The target was an HU family DNA-binding protein from the Terrabacteria group.

Target sequence: MKKPELVDAIIRSTDMSKKDATAALDTVIDHIIASVARGEEVAVSGLGKFKRADRKARVGRNPQTGEAVQIKATSVPKFLPAKEFKEVVSGKRQPPVVS

Starting minibinder sequence: SSKVEKILEKLEEFLEENKNKEFFSEHDKKYLQSAIGAAKQYLESGNPDWLEEALDFLEDLKEGVDSEFEDFFEKMVKFLKALQ

In silico complex, binder last:
């Protein structure tokens, strides 16, 4: 399932126009991305938490030669699934009904 | 020791299986390669500082990888800590 198919699901459930459904989904996605990029956490109840994990510059090792390798600092996004989501996937809880 | 060799084999296998996956980043690969490199230095020298370095990389991987990879690195951290 890709983004256009999620837009179609919004249209079916809400009777929104395609334009409005696309804009609503884009707004949610863009706010999650922008907030996490600033180092803020975004928690969506029942789904999970989006956050940033920071990695400092450090010296690594080439596994073939043993030579020191410089590793630049970076930040990465991380998703932590909600307990309810994990329980649905493991079969301990009923999934949401969707059409 | 044979335990470190077994951990090294698991790390190398994981790298080969996952190196081209979208959510295993270039930075994650560099960290895993560095943990492998440090473990090999331990096997050559016996210097426990290399095990500590490998552990540091694996702990940072556990914290930063996509959730689909987290359990593997949690296990590797646990095994390596048991050797200290």
């Amino acid at each position: 399932m890709k983004k256009p198919e999620l837009v179609d699901a919004i249209i079916r459930s809400t009777d929104m126009s395609k334009k409005d459904a696309t804009a609503a989904l884009d707004t949610v996605i863009d706010h999650i991305i922008a907030s996490v990029a600033r180092g803020e956490e975004v928690a969506v109840s029942g789904l999970g938490k989006f956050k940033r994990a920071d990695r400092k510059a450090r010296v690594g090792r080439n596994p073939q030669t043993g030579e020191a390798v410089q590793i630049k600092a970076t930040s990465v996004p991380k998703f932590l699934p909600a307990k309810e989501f994990k329980e649905v996937v493991s079969g301990k809880r009923q999934p949401p009904v969707v059409s | 020791s044979s335990k470190v060799e077994k951990i090294l084999e698991k790390l190398e296998e994981f790298l080969e299986e996952n190196k081209n996956k979208e959510f295993f980043s270039e930075h994650d690969k560099k960290y895993l390669q560095s943990a492998i490199g440090a473990a090999k230095q331990y096997l050559e020298s016996g210097n426990p500082d290399w095990l500590e370095e490998a552990l540091d990389f694996l702990e940072d991987l556990k914290e930063g990888v996509d959730s689909e990879f987290e359990d593997f690195f949690e296990k590797m951290v646990k095994f390596l800590k048991a050797l200290q």

All structures and binding effects were computed rather than measured, and they may be mistaken.

Step 1, the double mutation H27E/E53A, registered a drop in predicted affinity. The binder's His27, on helix 2, had rested against target Arg55, Ile71 and Thr74, hydrogen-bonding to Arg55 and the backbone of Lys72. Its Glu53, on helix 3, had only grazed the target. The mutant could not be placed with confidence. Loss of the well-connected histidine was the likelier cause, although neither mutation was tested alone.

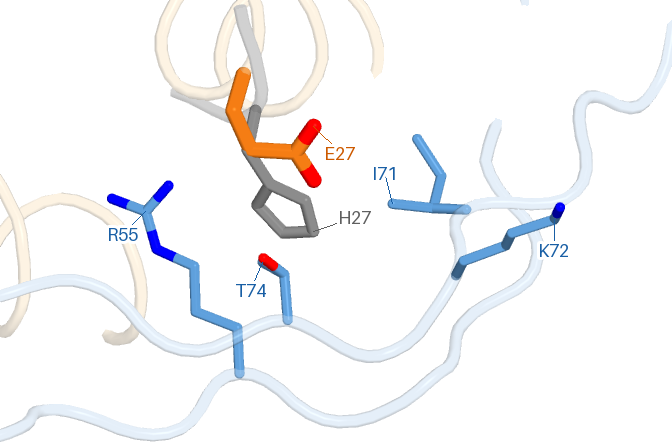
H27E is shown with the old side chain in gray, the new one in orange, and target Arg55, Ile71, Lys72 and Thr74 in blue. Only one of the repeated predictions is pictured each time, with dashes for its possible hydrogen bonds; the description keeps to bonds found in a majority of the models.

In step 2, the starting binder was altered by V65I, and its predicted grip stayed much as it was. Both side chains at this loop position only brushed target Arg55 and Lys78, so the extra carbon apparently had little to do. Binder Leu61 gained a backbone hydrogen bond to target Arg55, but the starting design remained the current lead.

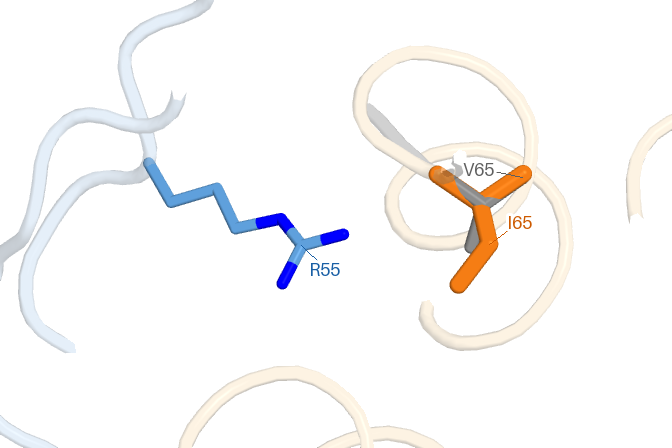
V65I is shown beside target Arg55.

Step 3 concerned D56N/K62R, which made little difference to predicted binding and was not kept. On binder helix 3, residue 56 scarcely reached target Arg58, whether charged or neutral. Residue 62 bonded to target Lys78 through its backbone, which arginine supplied as readily as lysine.

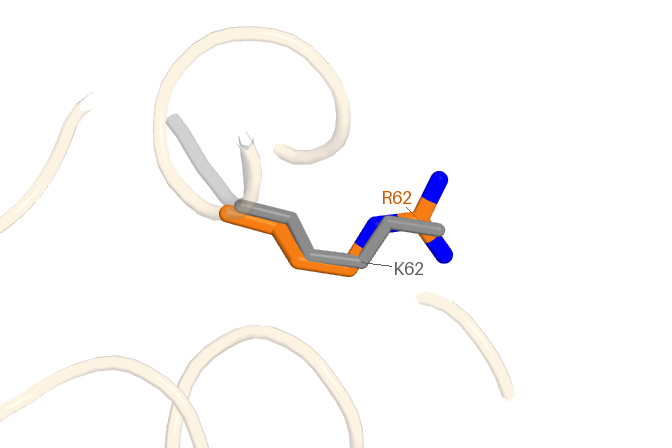
K62R is shown with no target residue close enough to be drawn.

If E53D were introduced, according to step 4, binding would be expected to stay about the same. The binder's Glu53 had skimmed target Arg58, Val59 and Arg61, while the shorter aspartate skimmed only Arg58. Such marginal contacts seemed to count for little, and glutamate stayed.

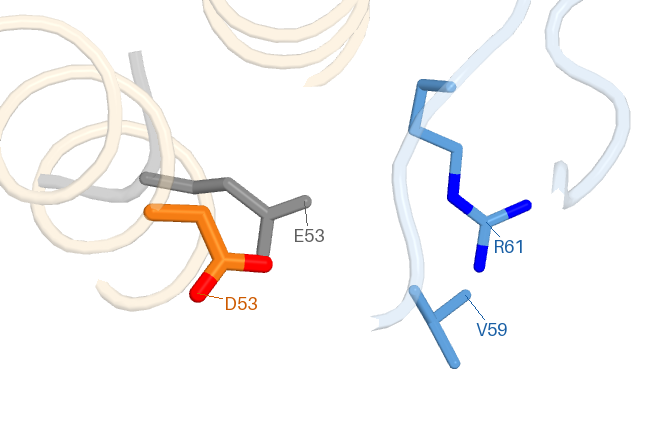
E53D is shown with target Val59 and Arg61.

In step 5, the model suggested that F57Y left affinity lower than before. Phe57, on binder helix 3, had nestled against target Arg58, Gly60 and Ile71, and the tyrosine variant yielded no reliable bound structure. Tyrosine adds only a hydroxyl, so the site may have lacked room for that group or a hydrogen-bonding partner to repay its burial.

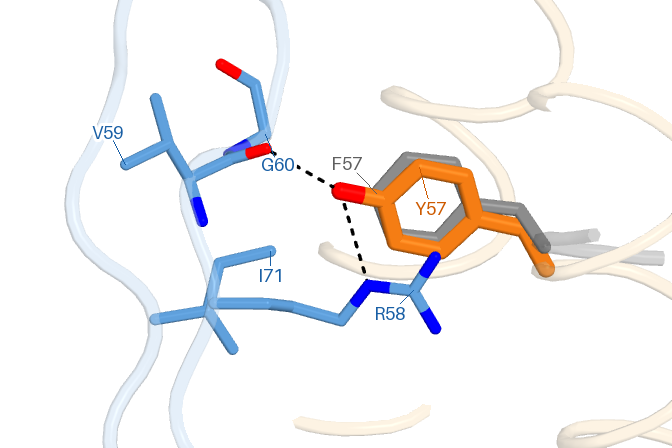
F57Y is shown among target Arg58, Val59, Gly60 and Ile71.

Step 6, mutation S34I, registered a fall in predicted affinity. Ser34, on binder helix 2, had lain against target Gly60 and hydrogen-bonded to the backbone of Arg61. With isoleucine, the binder's placement became uncertain. A branched hydrocarbon cannot replace a hydroxyl's hydrogen bond, and it was probably too bulky so near the target's main chain.

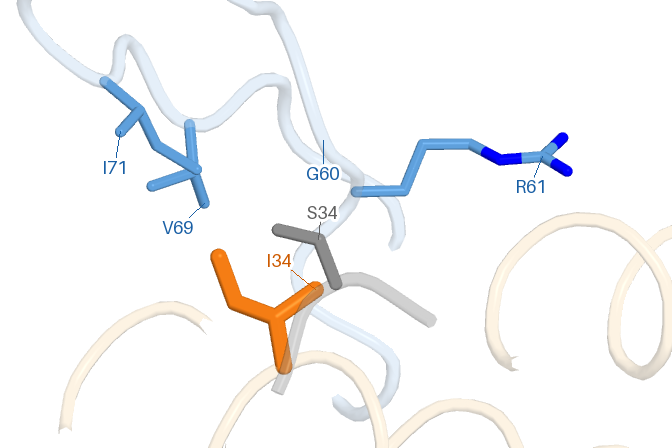
S34I is shown with target Gly60, Arg61, Val69 and Ile71.

In step 7, the binder was altered by E70D. Its predicted grip tightened, and this variant became the current lead. Residue 70, on binder helix 4, formed a salt bridge with target Lys78 both before and after, so the contacts did not explain the gain. Aspartate has one less rotatable bond and perhaps held the pairing at a lower cost in flexibility.

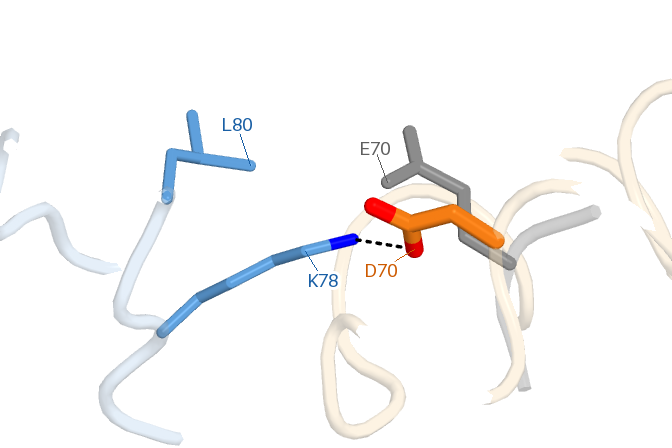
E70D is shown with target Lys78 and Leu80.

Step 8 returned to V65I, now alongside Asp70, and predicted binding was essentially unchanged. In this background, binder residue 65 made a backbone hydrogen bond to target Lys78 with either side chain. The bond did not depend on the added carbon, and valine was retained.

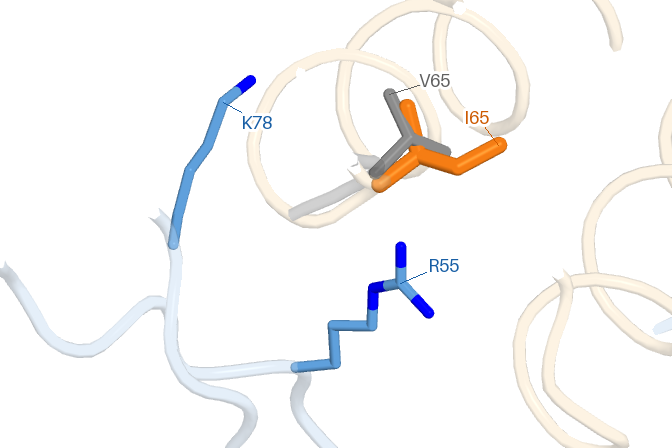
V65I is shown with target Arg55 and Lys78.

If K30L/A38F were introduced, the prediction in step 9 ran, binding would improve. Both positions on binder helix 2 had made only glancing contact. Now Leu30 packed against target Ile71, and Phe38 covered target Gly60 and Arg61. That arginine also gained a hydrogen bond with binder Gln41 while losing its packing with binder Trp50. Greater burial of nonpolar surface plausibly explained the gain, though the credit could not be divided. Both mutations joined the current lead.

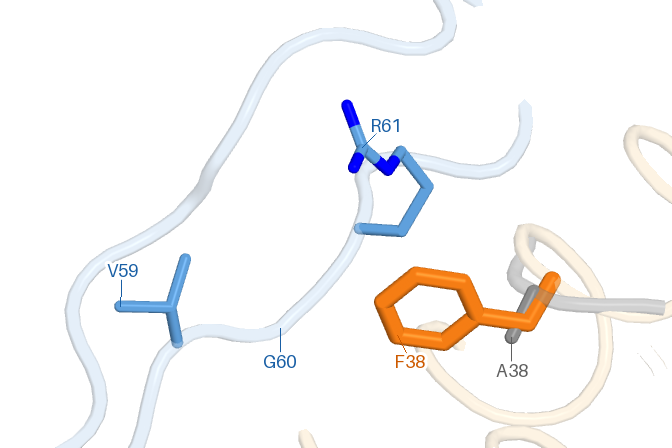
A38F is shown with target Val59, Gly60 and Arg61.

In step 10, the model suggested that I36M left affinity about where it was. Either hydrophobic side chain on binder helix 2 leaned on target Pro63, and the two appeared interchangeable. Binder Lys40 gained packing against the same proline without a clear benefit, so the mutation was set aside.

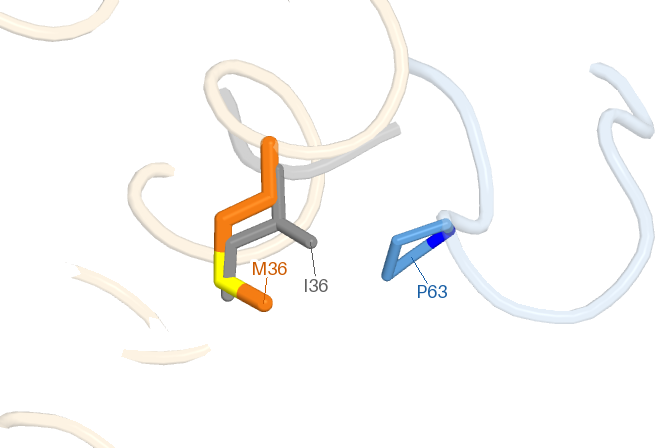
I36M is shown beside target Pro63.

Step 11, mutation D28W, registered a steep fall in predicted affinity. Asp28, on binder helix 2, had formed a salt bridge with target Arg55, and the mutant gave no trustworthy bound arrangement. Tryptophan removed the complementary charge and added considerable bulk, either of which could have unsettled the interface.

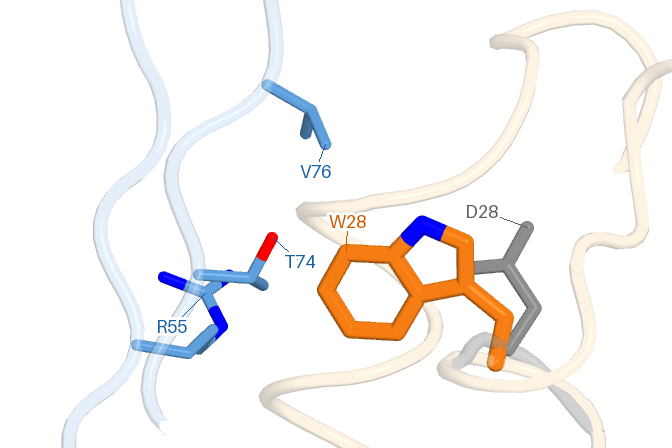
D28W is shown with target Arg55, Thr74 and Val76.

In step 12, the binder was altered by D28Y, and its predicted grip loosened greatly. Tyrosine gave up the salt bridge and found no lasting contact. Binder His27 also lost its contacts with target Ile71 and Lys72, and binder Glu53 lost a salt bridge it had by then formed with target Arg58. New backbone hydrogen bonds from binder Asp60 and Glu63 did not compensate. Both aromatic replacements thus pointed to a need for a small acid opposite target Arg55.

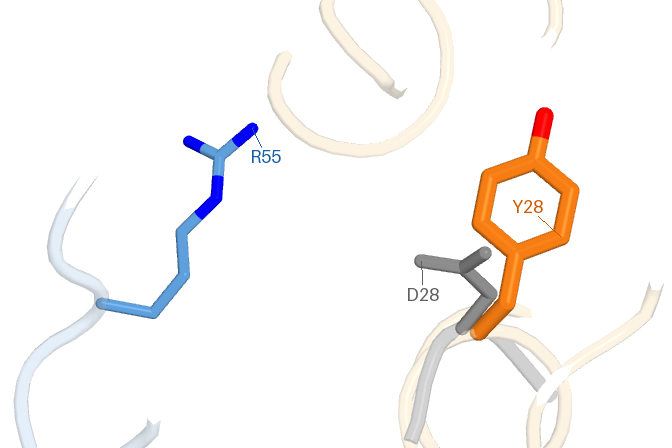
D28Y is shown beside target Arg55.

Step 13 concerned Y31D, which hurt predicted binding. Tyr31, on binder helix 2, had lain against target Arg55, Arg58 and Ile71, whereas aspartate offered only a salt bridge to Arg55. Binder Asp60 switched its own salt bridge from target Arg58 to Arg55, and binder His27 and Lys40 lost hydrogen bonds to target Arg55 and Pro63, respectively. More charge around one arginine was apparently a poor trade for a ring spanning several residues.

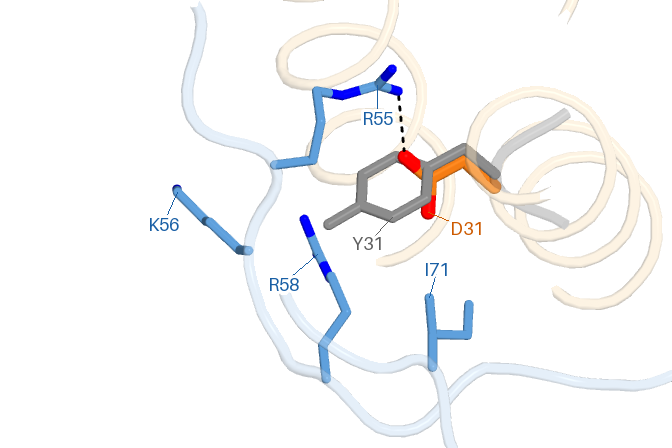
Y31D is shown with target Arg55, Lys56, Arg58 and Ile71.

If L51F were introduced, according to step 14, predicted binding would hardly move. Neither leucine nor phenylalanine at this position on binder helix 3 made sustained contact with the target, so the larger side chain presumably had nothing to add. Leucine stayed.

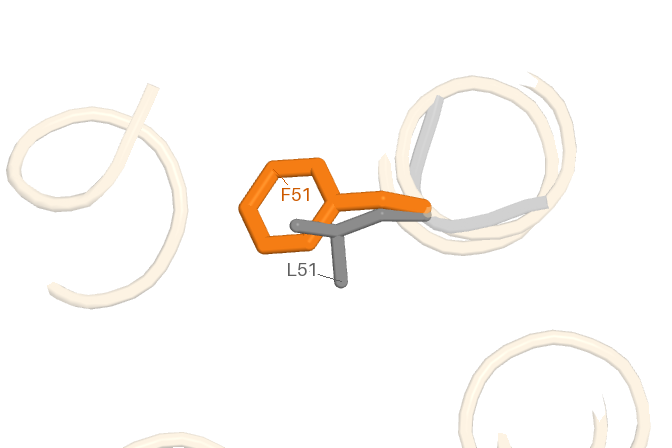
L51F is shown with no target residue near enough to appear.

In step 15, the model suggested that W50Q/L61Y left affinity below that of the current lead. On binder helix 3, residue 50 lost its faint contact with target Arg61, while Tyr61 kept the backbone hydrogen bond to target Arg55 and added packing there. Binder Asp56 and Glu63 gained backbone bonds, but His27, Lys40 and Gln41 lost hydrogen bonds to target Arg55, Pro63 and Arg61, respectively. These losses along helix 2 may have outweighed the gains, though neither mutation could be blamed alone.

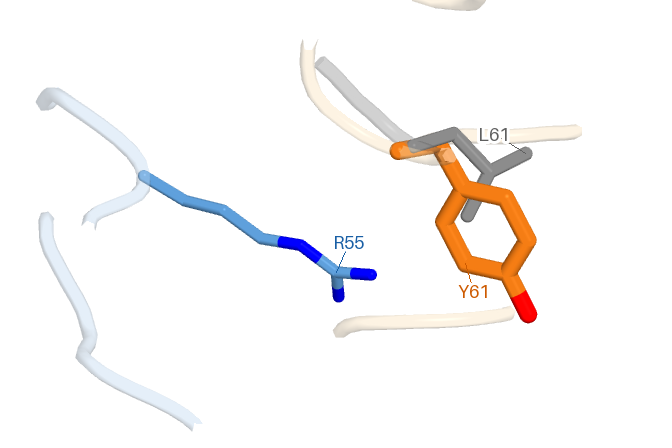
L61Y is shown beside target Arg55.

Step 16, the reversion D70E, registered a decline in predicted affinity. The salt bridge to target Lys78 persisted, while binder Glu63 gained a backbone hydrogen bond to that lysine and binder Leu61 lost one to target Arg55. This exchange offered no clear explanation, but the result agreed with step 7 in favoring the shorter acid.

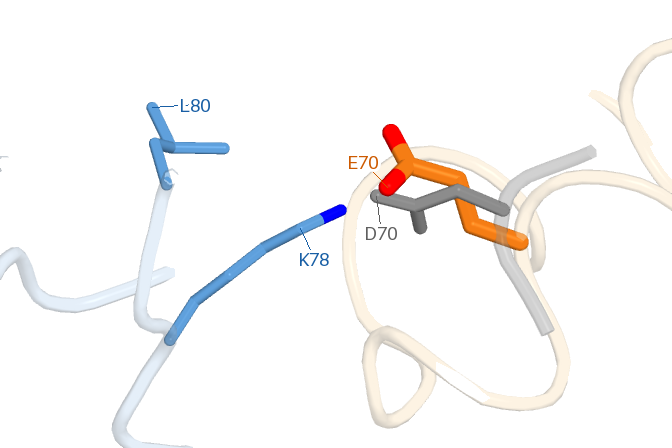
D70E is shown with target Lys78 and Leu80.

In step 17, the binder was altered by E68Q. Its predicted grip tightened, and the mutation entered the current lead. Residue 68, on binder helix 4, had no persistent target contact in either form, although binder Glu63 gained a backbone hydrogen bond to target Lys78. That bond had also appeared in poorer variants, so it was not a sufficient explanation. Removing a charge may have acted indirectly on the local conformation.

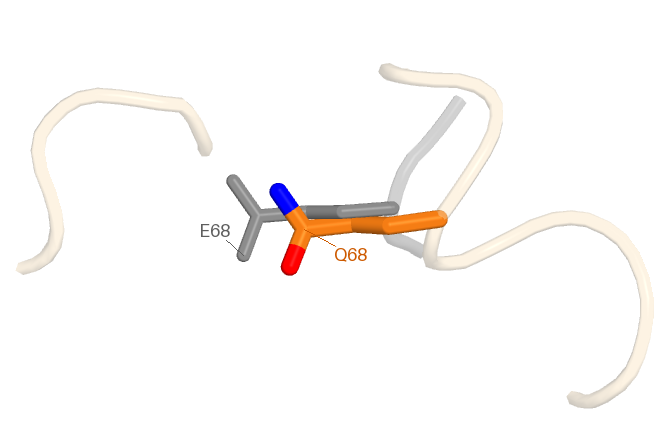
E68Q is shown with no target residue within drawing distance.

Step 18 concerned Y31D/G64W, which was predicted to hurt binding. Trp64, on binder helix 3, turned glycine's slight contacts into packing against target Ala53, Asp54, Arg55 and Val76. However, binder Asp31 again traded the ring's packing for a salt bridge to target Arg55, also forfeiting a hydrogen bond to the backbone of target Lys56. Binder His27 lost its bonds to target Arg55 and Lys72, and its packing on Thr74 gave way to a hydrogen bond. Given step 13, Y31D was the probable liability, and the value of G64W alone remained unknown.

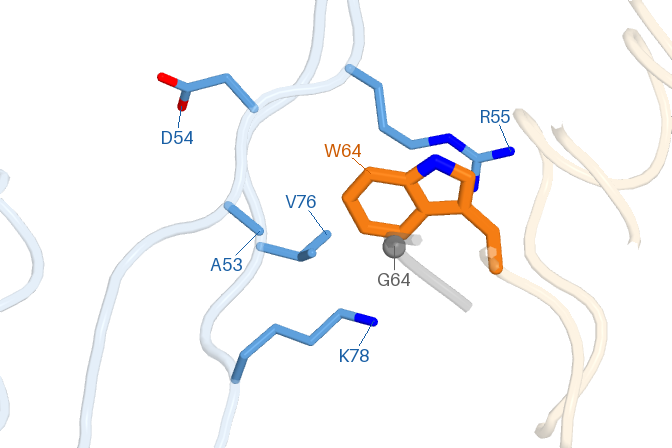
G64W is shown among target Ala53, Asp54, Arg55, Val76 and Lys78.

If Q41E were introduced, the prediction in step 19 ran, binding would stay about the same. On binder helix 2, glutamine's hydrogen bond to target Arg61 was replaced by packing and a salt bridge. The cost of stripping water from the new charge may have offset its attraction, and the mutation was not kept.

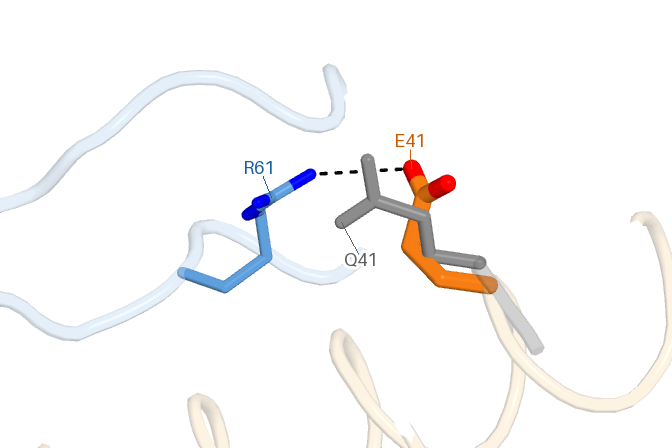
Q41E is shown beside target Arg61.

The best design overall was therefore the one from step 17, carrying K30L/A38F/E68Q/E70D. It was predicted to bind far better than the starting design, with moderate confidence in its modelled interface.

Final sequence: SSKVEKILEKLEEFLEENKNKEFFSEHDKLYLQSAIGFAKQYLESGNPDWLEEALDFLEDLKEGVDSQFDDFFEKMVKFLKALQ

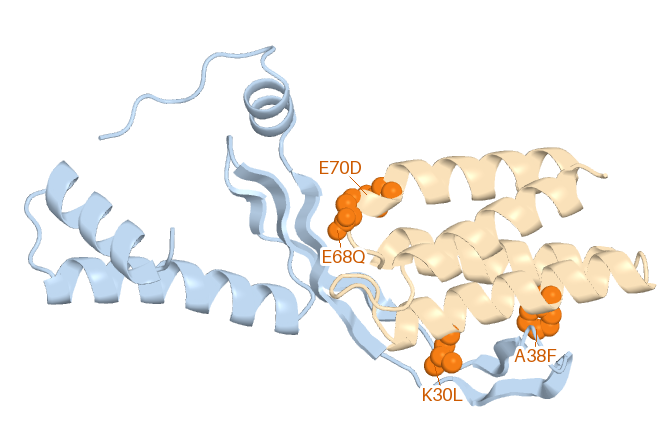
The final complex is shown with the target in pale blue, the binder in pale orange, and the side chains changed by K30L/A38F/E68Q/E70D as orange spheres.

Taken together, the predictions favored a binder that met the target's basic residues with well-placed acids. Binder Asp28, opposite target Arg55, was the costliest residue to replace, and aspartate outperformed glutamate at binder position 70, opposite target Lys78. Binder Glu53 and Asp60 paired with target Arg58, while binder residues 61, 62, 63 and 65 held target Arg55 or Lys78 through their backbones.

The predictions also favored close packing around target Arg55, Arg58, Gly60 and Ile71. In the binder, this meant rings at Tyr31 and Phe57, a small hydrogen-bonding side chain at Ser34, probably histidine at position 27, and the hydrophobic pair Leu30 and Phe38. Away from direct contact, neutral glutamine was preferred to glutamate at position 68.

The changes predicted to be worth avoiding were large aromatics at binder position 28, branched bulk at 34, an added hydroxyl at 57, and an acid in place of the ring at 31. Although the target site was rich in positive charge, a new salt bridge did not by itself improve predicted binding, and it was a poor substitute for broad packing.